# Changing an antibody against a Pseudomonas type VI secretion protein

The target is a type VI secretion protein from Pseudomonas, or possibly one domain of it. The antibody Fv studied here sits on a mostly helical site toward its C-terminal end.

Target sequence: MSLRFVSPPPVPLGSITTAFPSSLRLEAEGLSQILGLTRLATHRGIEVKIGEENLIIPYRIHHEGDEQACGQLTGVQSILYSCLLTRHYDGRVRQRQLECILSVHEPWIVPFVFQLTGEYVIEILNTVEAHLSEISPTLYGSFIRDNQNYFQATQDRMISYWDCYYRTQYKHRSDYVGFQVFSKFHEFAENY

Starting antibody: VH: EVKLEESGGGLVQAGGSMKLSCVASGFIFFLSFMNWVRQSPEKGLEWVAEIIYNTGPRATHYAESVKGRFSISRDDSRSTVYLQMNNLRAEDTGIYYCTRSLFGTDGVMDYWGQGTSVTVSS VL: DIVLTQSPASLAVSPGQRATISCRPSESVSSSKYSYLNWFQQKPGQPPKLLIYAASKLYSGVPARFTGSGSGTDFSLNIHPMEEDDIAMYFCQQDYQEPPTFGGGTKLEIK

The two are predicted to dock like this:
């Protein structure tokens, strides 16, 4: 692996239910039916390990909201929907939905948060930084140890965006929010 | 416990080459930024090189005095960092330490190995 | 390159007393939020060990009798109370500007 921007190879995405643990299959199927999510904007995603299962996190989705259909969702389905919307092509949608899921302490939340920390939108990193005291060190530490190549690729992307787009404003690594966030992730991986 | 163990030092003639190794344990190596720092009575402590990634032009940084002659590299599968030193000069003589950077800093080195001695004779 | 000037070059202190070591960078090593000045202890035959980073932050496992202070171009390491185990060389180091550079060291002895 010789390049800073190398991501894990994409895998086929069959349905949105593969983005969540099998224990949530019925909830995810119900969500898909209510909101018409059987075909996402991409048929590819990133494979991650959660416990003993492999989940496939979509790269991006194109989806217009439906307020009336959203009123039919269970509390669990609303959280699943927020996770999927963190993959939306609009960064403002991604940031708003990130705020909804950061306080949810489930292992299957973690990859949706991590995927966002490797993006070019500094406001997303600011949102994660502002909520670092609310997230579970144990869940995030476990995820990092179980998904080392994925985490390294995400960290490399964060560093690359700092170097290419933000370094003029944030000359030192400790000045840039991405390094602050990933410093805590290192702490979680080594101590929890 | 964190452990950094350097090897490969010794006596070498000016103009010669030498490769140092540092084996790491007790931390998640592939996440770490690694350095070489040397120490001599004449120059004191002197940073030599940093490696962030396995490859790439932005992955490595060098002190001006060693650019073009020294090459830092790493093998994450072996938890090992290397320093290839070519065209050695008398002023390269010293104890070479392998160090780990405290993540998120530009050069705070929170763990140091015991060092390996390099002597360059003229 | 930023040159770090340490003073004194050598210092002898009685046990229980206060030792103060100065480090003066050739240009400011501080931003509005942080000072990029670190302190190391080196005992004979051993590598340096980190004591203080960011001018005043105590590294994990380091005794509280070590304190760092200062900003800009004027920094101090304070050891109080001085203990026999503190006999060593002490180095400041800046990580504000590449290349990171070290001070020349201060030898601390028992008086």

All structures and changes in binding come from computation rather than measurement. Residues are numbered sequentially along each chain, not by an antibody numbering scheme. Each mutant is compared with the parent, the best design so far.

## 1. Light-chain Tyr96→Lys

Tyr96, in CDR-L3, rests against the target's His172 and hydrogen-bonds to it through its backbone. Taken alone, the Lys mutant is predicted to bind about as tightly as the parent. Lysine loses the hydrogen bond but still lies against His172, so its long carbon chain may substitute for the ring.

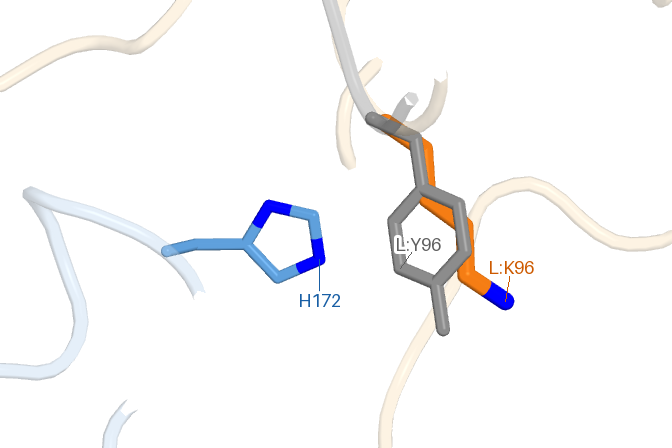
Light-chain Tyr96→Lys near His172, with the old side chain gray, the new one orange and target residues blue. These views use one predicted model apiece and draw its polar contacts as dashes; the text follows the consensus of the predictions, so the two can differ.

## 2. Heavy-chain Tyr53→Glu

Tyr53, in CDR-H2, contacts the target's Asp156 and Ile159. With Glu here, the complex is predicted to form about as readily. Glutamate puts a like charge near Asp156, while heavy-chain Phe33 gains contact with target Phe179, which may offset the repulsion.

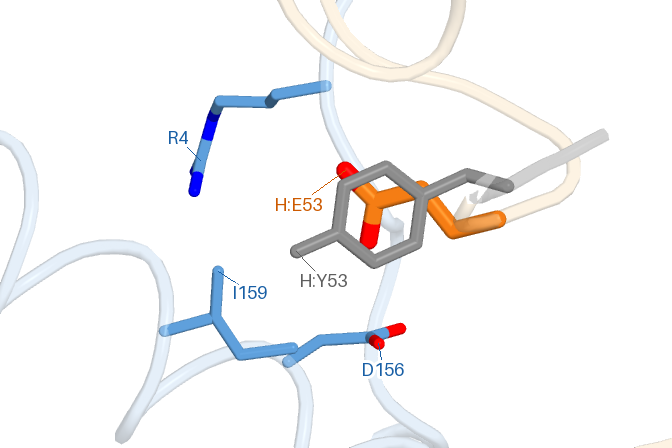
Heavy-chain Tyr53→Glu with target Asp156 and Ile159.

## 3. Light-chain Tyr96→Phe

This change removes the hydroxyl from the ring beside target His172. The mutant is a comparable predicted hit to the parent. Phenylalanine keeps both the packing and the backbone hydrogen bond, suggesting the hydroxyl is dispensable, although heavy-chain Tyr53 loses touch with target Ile159.

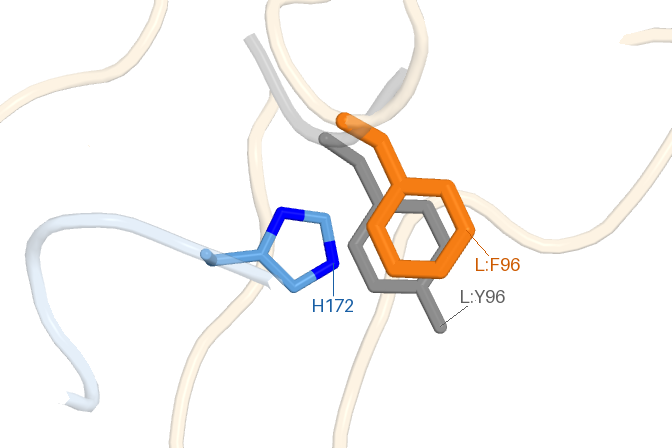
Light-chain Tyr96→Phe with target His172.

## 4. Heavy-chain Arg58→Asp

Arg58, in CDR-H2, forms a salt bridge with the target's Asp163. Reversing its charge brings no predicted gain or loss. Aspartate now faces a like charge, heavy-chain Tyr53 leaves target Ile159, and heavy-chain Asp106 loses a hydrogen bond to target His172. The contacts do not explain why this is tolerated.

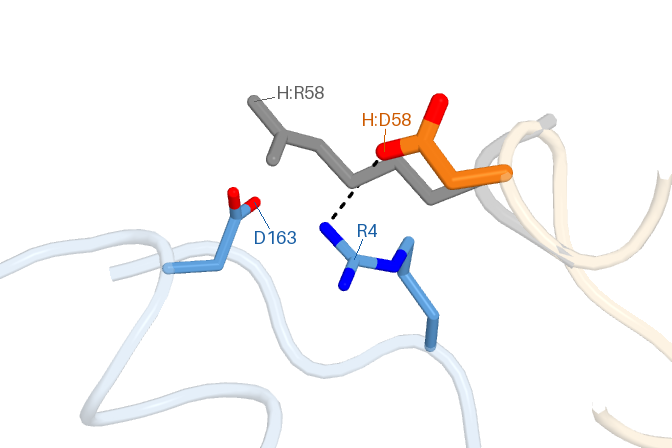
Heavy-chain Arg58→Asp with target Arg4 and Asp163.

## 5. Heavy-chain Leu31→Tyr

Leu31, in CDR-H1, nestles against the target's Phe151 and His186. The change is neutral for predicted binding. Tyrosine keeps those partners, reaches target Gln148 and Ile144, and hydrogen-bonds to the Ile144 backbone. There seems to be room for a ring, but extra contacts need not bring a gain.

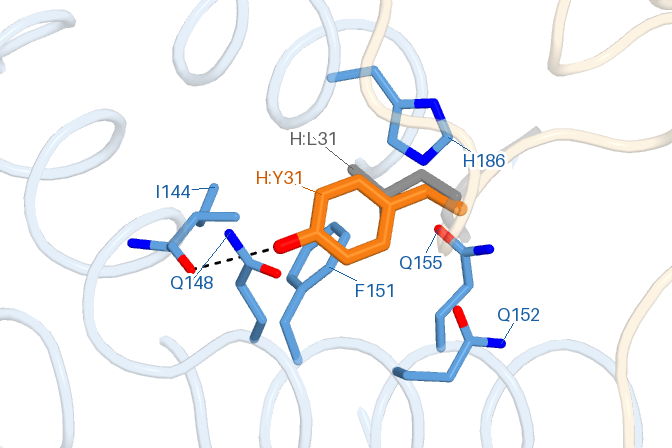
Heavy-chain Leu31→Tyr with target Ile144, Gln148, Phe151 and His186.

## 6. Heavy-chain Leu31→His

Histidine now replaces the leucine beside target Phe151 and His186. This mutant is expected to bind far less tightly than the parent, and its modelled placement is unreliable. Since tyrosine fits, the likely problem is polarity rather than size.

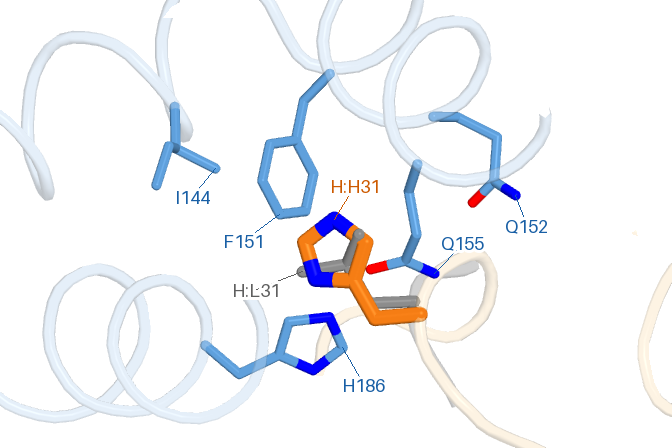
Heavy-chain Leu31→His with target Phe151 and His186.

## 7. Heavy-chain Phe103→Gly

Phe103, in CDR-H3, sits among the target's Gln155, Phe179, Phe182, Ser183 and His186. With Gly, the complex is predicted to form far less readily, and no trustworthy arrangement emerges. Removing the ring probably empties an aromatic pocket and may also loosen the loop.

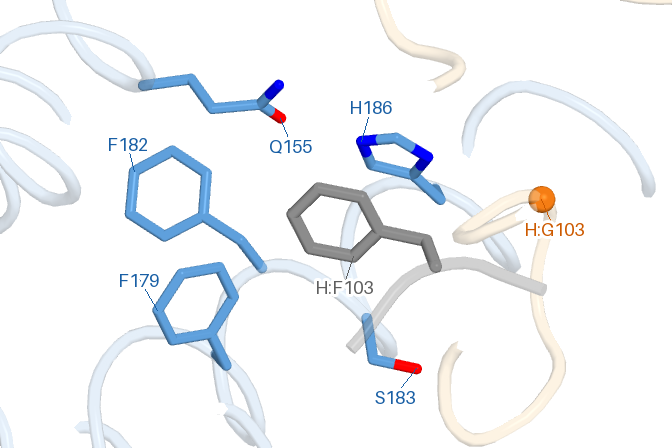
Heavy-chain Phe103→Gly, laid onto the parent's pose, with target Gln155, Phe179, Phe182, Ser183 and His186.

## 8. Heavy-chain Tyr53→Ser

A small polar side chain replaces the ring against target Asp156 and Ile159. The mutant is a stronger predicted hit and becomes the parent. Serine only grazes target Gln152 and Asp156. It may relieve crowding without adding the repulsive charge that glutamate brings.

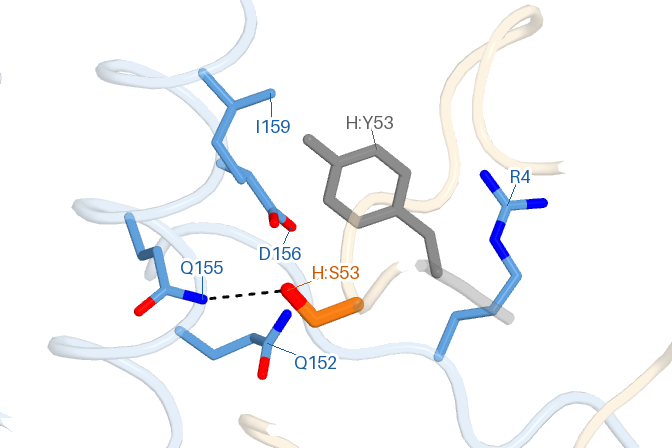
Heavy-chain Tyr53→Ser with target Gln152, Asp156 and Ile159.

## 9. Heavy-chain Thr105→Ala

Thr105, in CDR-H3, hydrogen-bonds through its backbone to the target's Arg173. The Ala mutant is predicted to bind worse and is dropped. The bond disappears and alanine just brushes target Ser174. CDR-H1 contacts also shift, with heavy-chain Phe33 leaving Arg173. Alanine has the same backbone atoms, so threonine's side chain probably helps hold the loop in position.

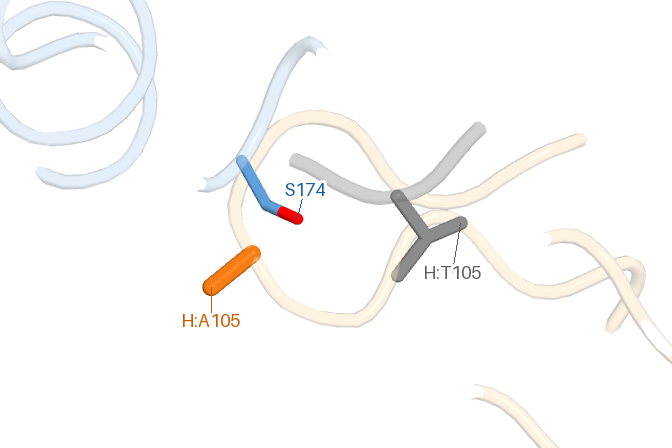
Heavy-chain Thr105→Ala with target Ser174, the parent laid onto the mutant's pose.

## 10. Heavy-chain Leu31→His

The change returns in the parent carrying Ser53, where Leu31 still contacts target Phe151 and His186. It is strongly unfavorable for predicted binding, and again the antibody cannot be placed reliably. The same result in both backgrounds suggests a local mismatch.

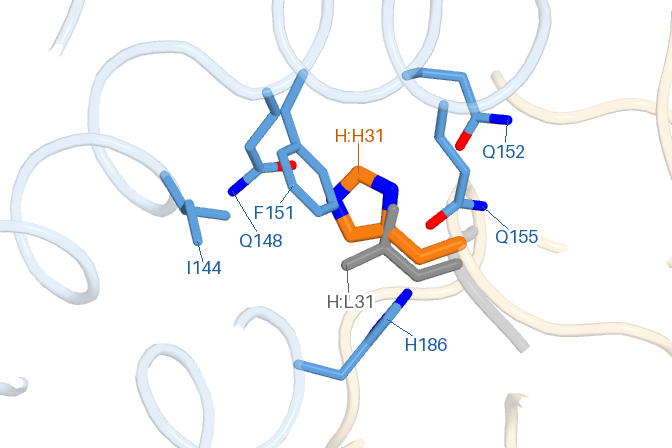
Heavy-chain Leu31→His with target Gln148, Phe151 and His186.

## 11. Heavy-chain Leu31→Arg

Here a long, positive side chain replaces the leucine against target Phe151 and His186. The mutant is expected to bind much less tightly than the parent, with no dependable model of the complex. Burying a charge beside Phe151 is probably costly.

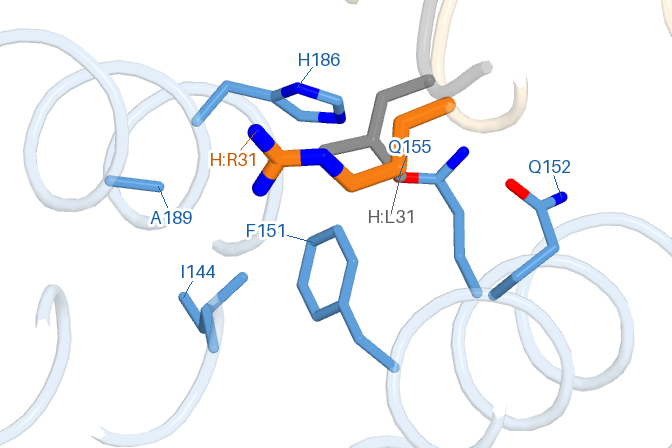
Heavy-chain Leu31→Arg with target Phe151, His186 and Ala189.

## 12. Heavy-chain Phe33→Tyr

Phe33, in CDR-H1, touches the target's Ile159, Arg173 and Phe179. Upon adding the hydroxyl, the complex is predicted to form much less readily. Tyrosine keeps Arg173 but loses both hydrophobic partners, suggesting that this spot is too snug or too nonpolar for a hydroxyl.

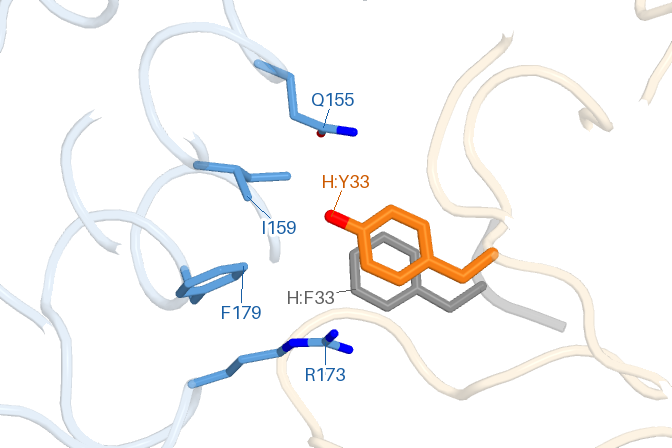
Heavy-chain Phe33→Tyr with target Ile159, Arg173 and Phe179.

## 13. Light-chain Tyr36→Lys

Tyr36, in CDR-L1, leans on the target's His172 and hydrogen-bonds to its Ser174 and Asp175. The Lys mutant is a stronger predicted hit and is carried forward as the parent. Lysine keeps the His172 and Ser174 interactions but makes no salt bridge with Asp175. Elsewhere, heavy-chain Arg100 gains a salt bridge with target Glu190, while heavy-chain Asp106 loses its bridge to target Arg173. The benefit may come from this resettling of the interface.

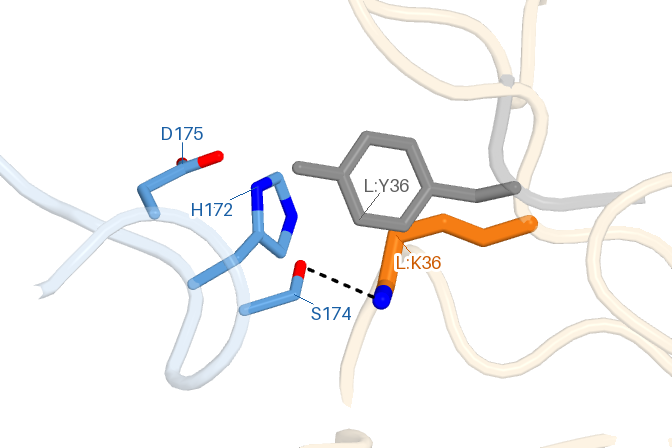
Light-chain Tyr36→Lys with target His172, Ser174 and Asp175.

## 14. Light-chain Tyr34→Pro

Tyr34, also in CDR-L1, lies against the target's Ser174. The mutant shows neither gain nor loss in predicted binding, so the parent stays. Proline makes no lasting contact with the target, which suggests the tyrosine contributes little.

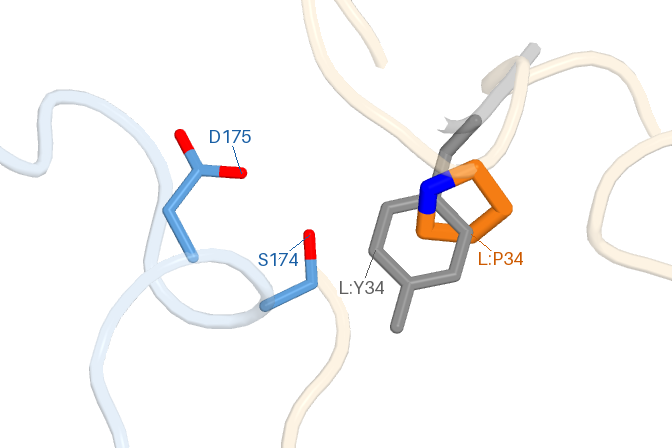
Light-chain Tyr34→Pro with target Ser174 and Asp175.

## 15. Heavy-chain Phe30→Leu

Phe30, in CDR-H1, rests on the target's Gln148 and Gln152. The change is favorable for predicted binding and gives a new parent. Leucine keeps both partners and adds target Asn149. Heavy-chain Ile28 moves from target Ala189 and Glu190 to Gln148, and heavy-chain Leu31 trades target His186 for Gln152. Heavy-chain Phe103 also gains a backbone hydrogen bond to target Ser183. The smaller side chain probably lets the loop settle closer along the helix.

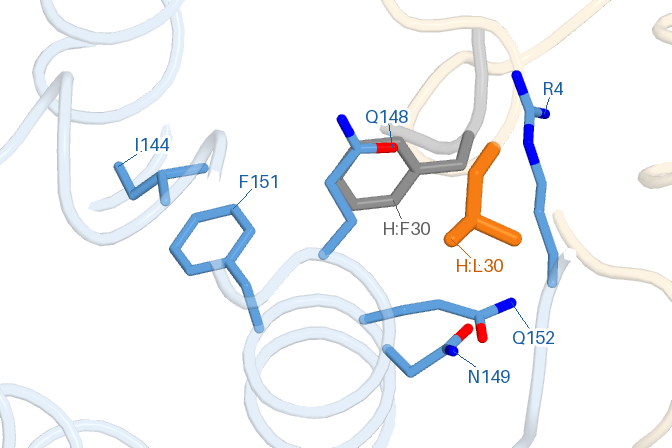
Heavy-chain Phe30→Leu with target Gln148, Asn149 and Gln152.

## 16. Heavy-chain Asp106→Gln

Asp106, in CDR-H3, contacts the target's His172 and Arg173 and hydrogen-bonds to the Arg173 backbone. Taken alone, the Gln mutant is predicted to bind less tightly than the parent. Glutamine only skims Arg173, and heavy-chain Phe33 loses both Arg173 and target Phe179. Aspartate's short reach and negative charge likely fit this spot better.

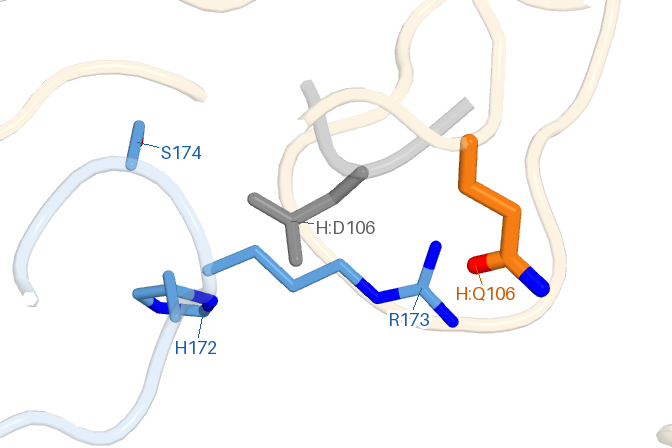
Heavy-chain Asp106→Gln with target His172, Arg173 and Ser174.

## 17. Heavy-chain Leu31→Phe

Leu31 now touches the target's Phe151 and Gln152, with its backbone hydrogen-bonded to target Gln155. With Phe, the complex is predicted to form about as readily. The ring keeps these interactions and adds target Ile144 and Gln148, but heavy-chain Ile28 loses Gln148 and heavy-chain Leu30 loses target Asn149. Gains and losses may cancel, and leucine stays.

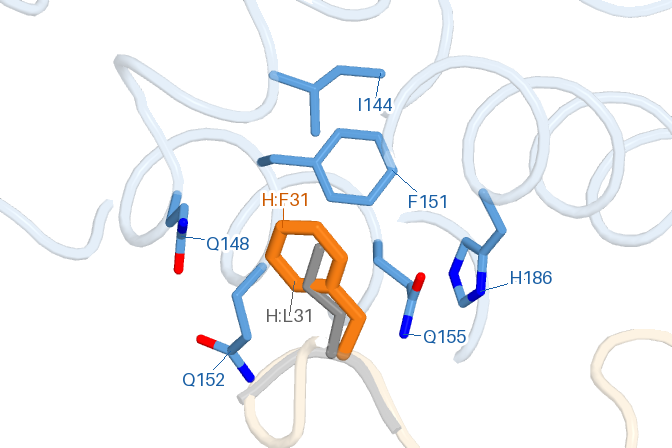
Heavy-chain Leu31→Phe with target Ile144, Gln148, Phe151, Gln152 and Gln155.

## The resulting design

The best design is mutant 15, which carries heavy-chain Phe30→Leu and Tyr53→Ser together with light-chain Tyr36→Lys. It is predicted to bind far better than the starting antibody, and its interface is modelled with confidence.

Final antibody: VH: EVKLEESGGGLVQAGGSMKLSCVASGFIFLLSFMNWVRQSPEKGLEWVAEIISNTGPRATHYAESVKGRFSISRDDSRSTVYLQMNNLRAEDTGIYYCTRSLFGTDGVMDYWGQGTSVTVSS VL: DIVLTQSPASLAVSPGQRATISCRPSESVSSSKYSKLNWFQQKPGQPPKLLIYAASKLYSGVPARFTGSGSGTDFSLNIHPMEEDDIAMYFCQQDYQEPPTFGGGTKLEIK

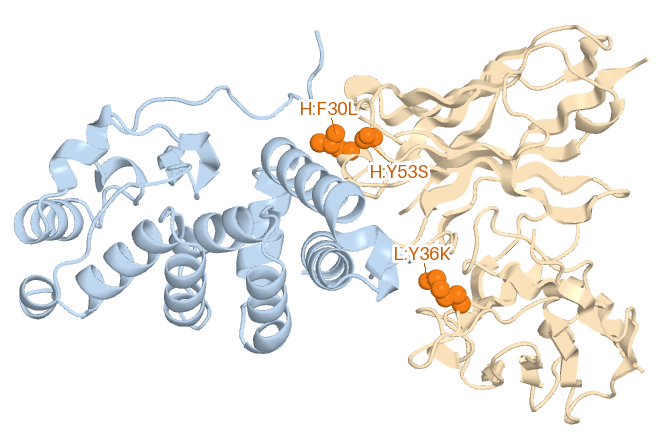
The whole final complex, with the target pale blue, the antibody pale orange and the side chains that differ from the start as orange spheres.

## What this target wants

The predictions favor a hydrophobic core supplied by the heavy chain. Phe103 sits against target Phe179, Phe182 and His186, and Phe33 against target Ile159, Arg173 and Phe179. Position 31, beside target Phe151, accepts Leu, Phe or Tyr. Next to this core, they favor keeping heavy-chain Thr105 and Asp106, which hydrogen-bond to target Arg173.

Modelled binding improves when certain aromatic rings give way: to Leu at heavy-chain 30, Ser at heavy-chain 53 and Lys at light-chain 36. Heavy-chain 58 and light-chain 34 and 96 tolerate the changes tried. The predictions argue most strongly against His or Arg at heavy-chain 31, a hydroxyl on heavy-chain Phe33, and stripping the ring from heavy-chain Phe103.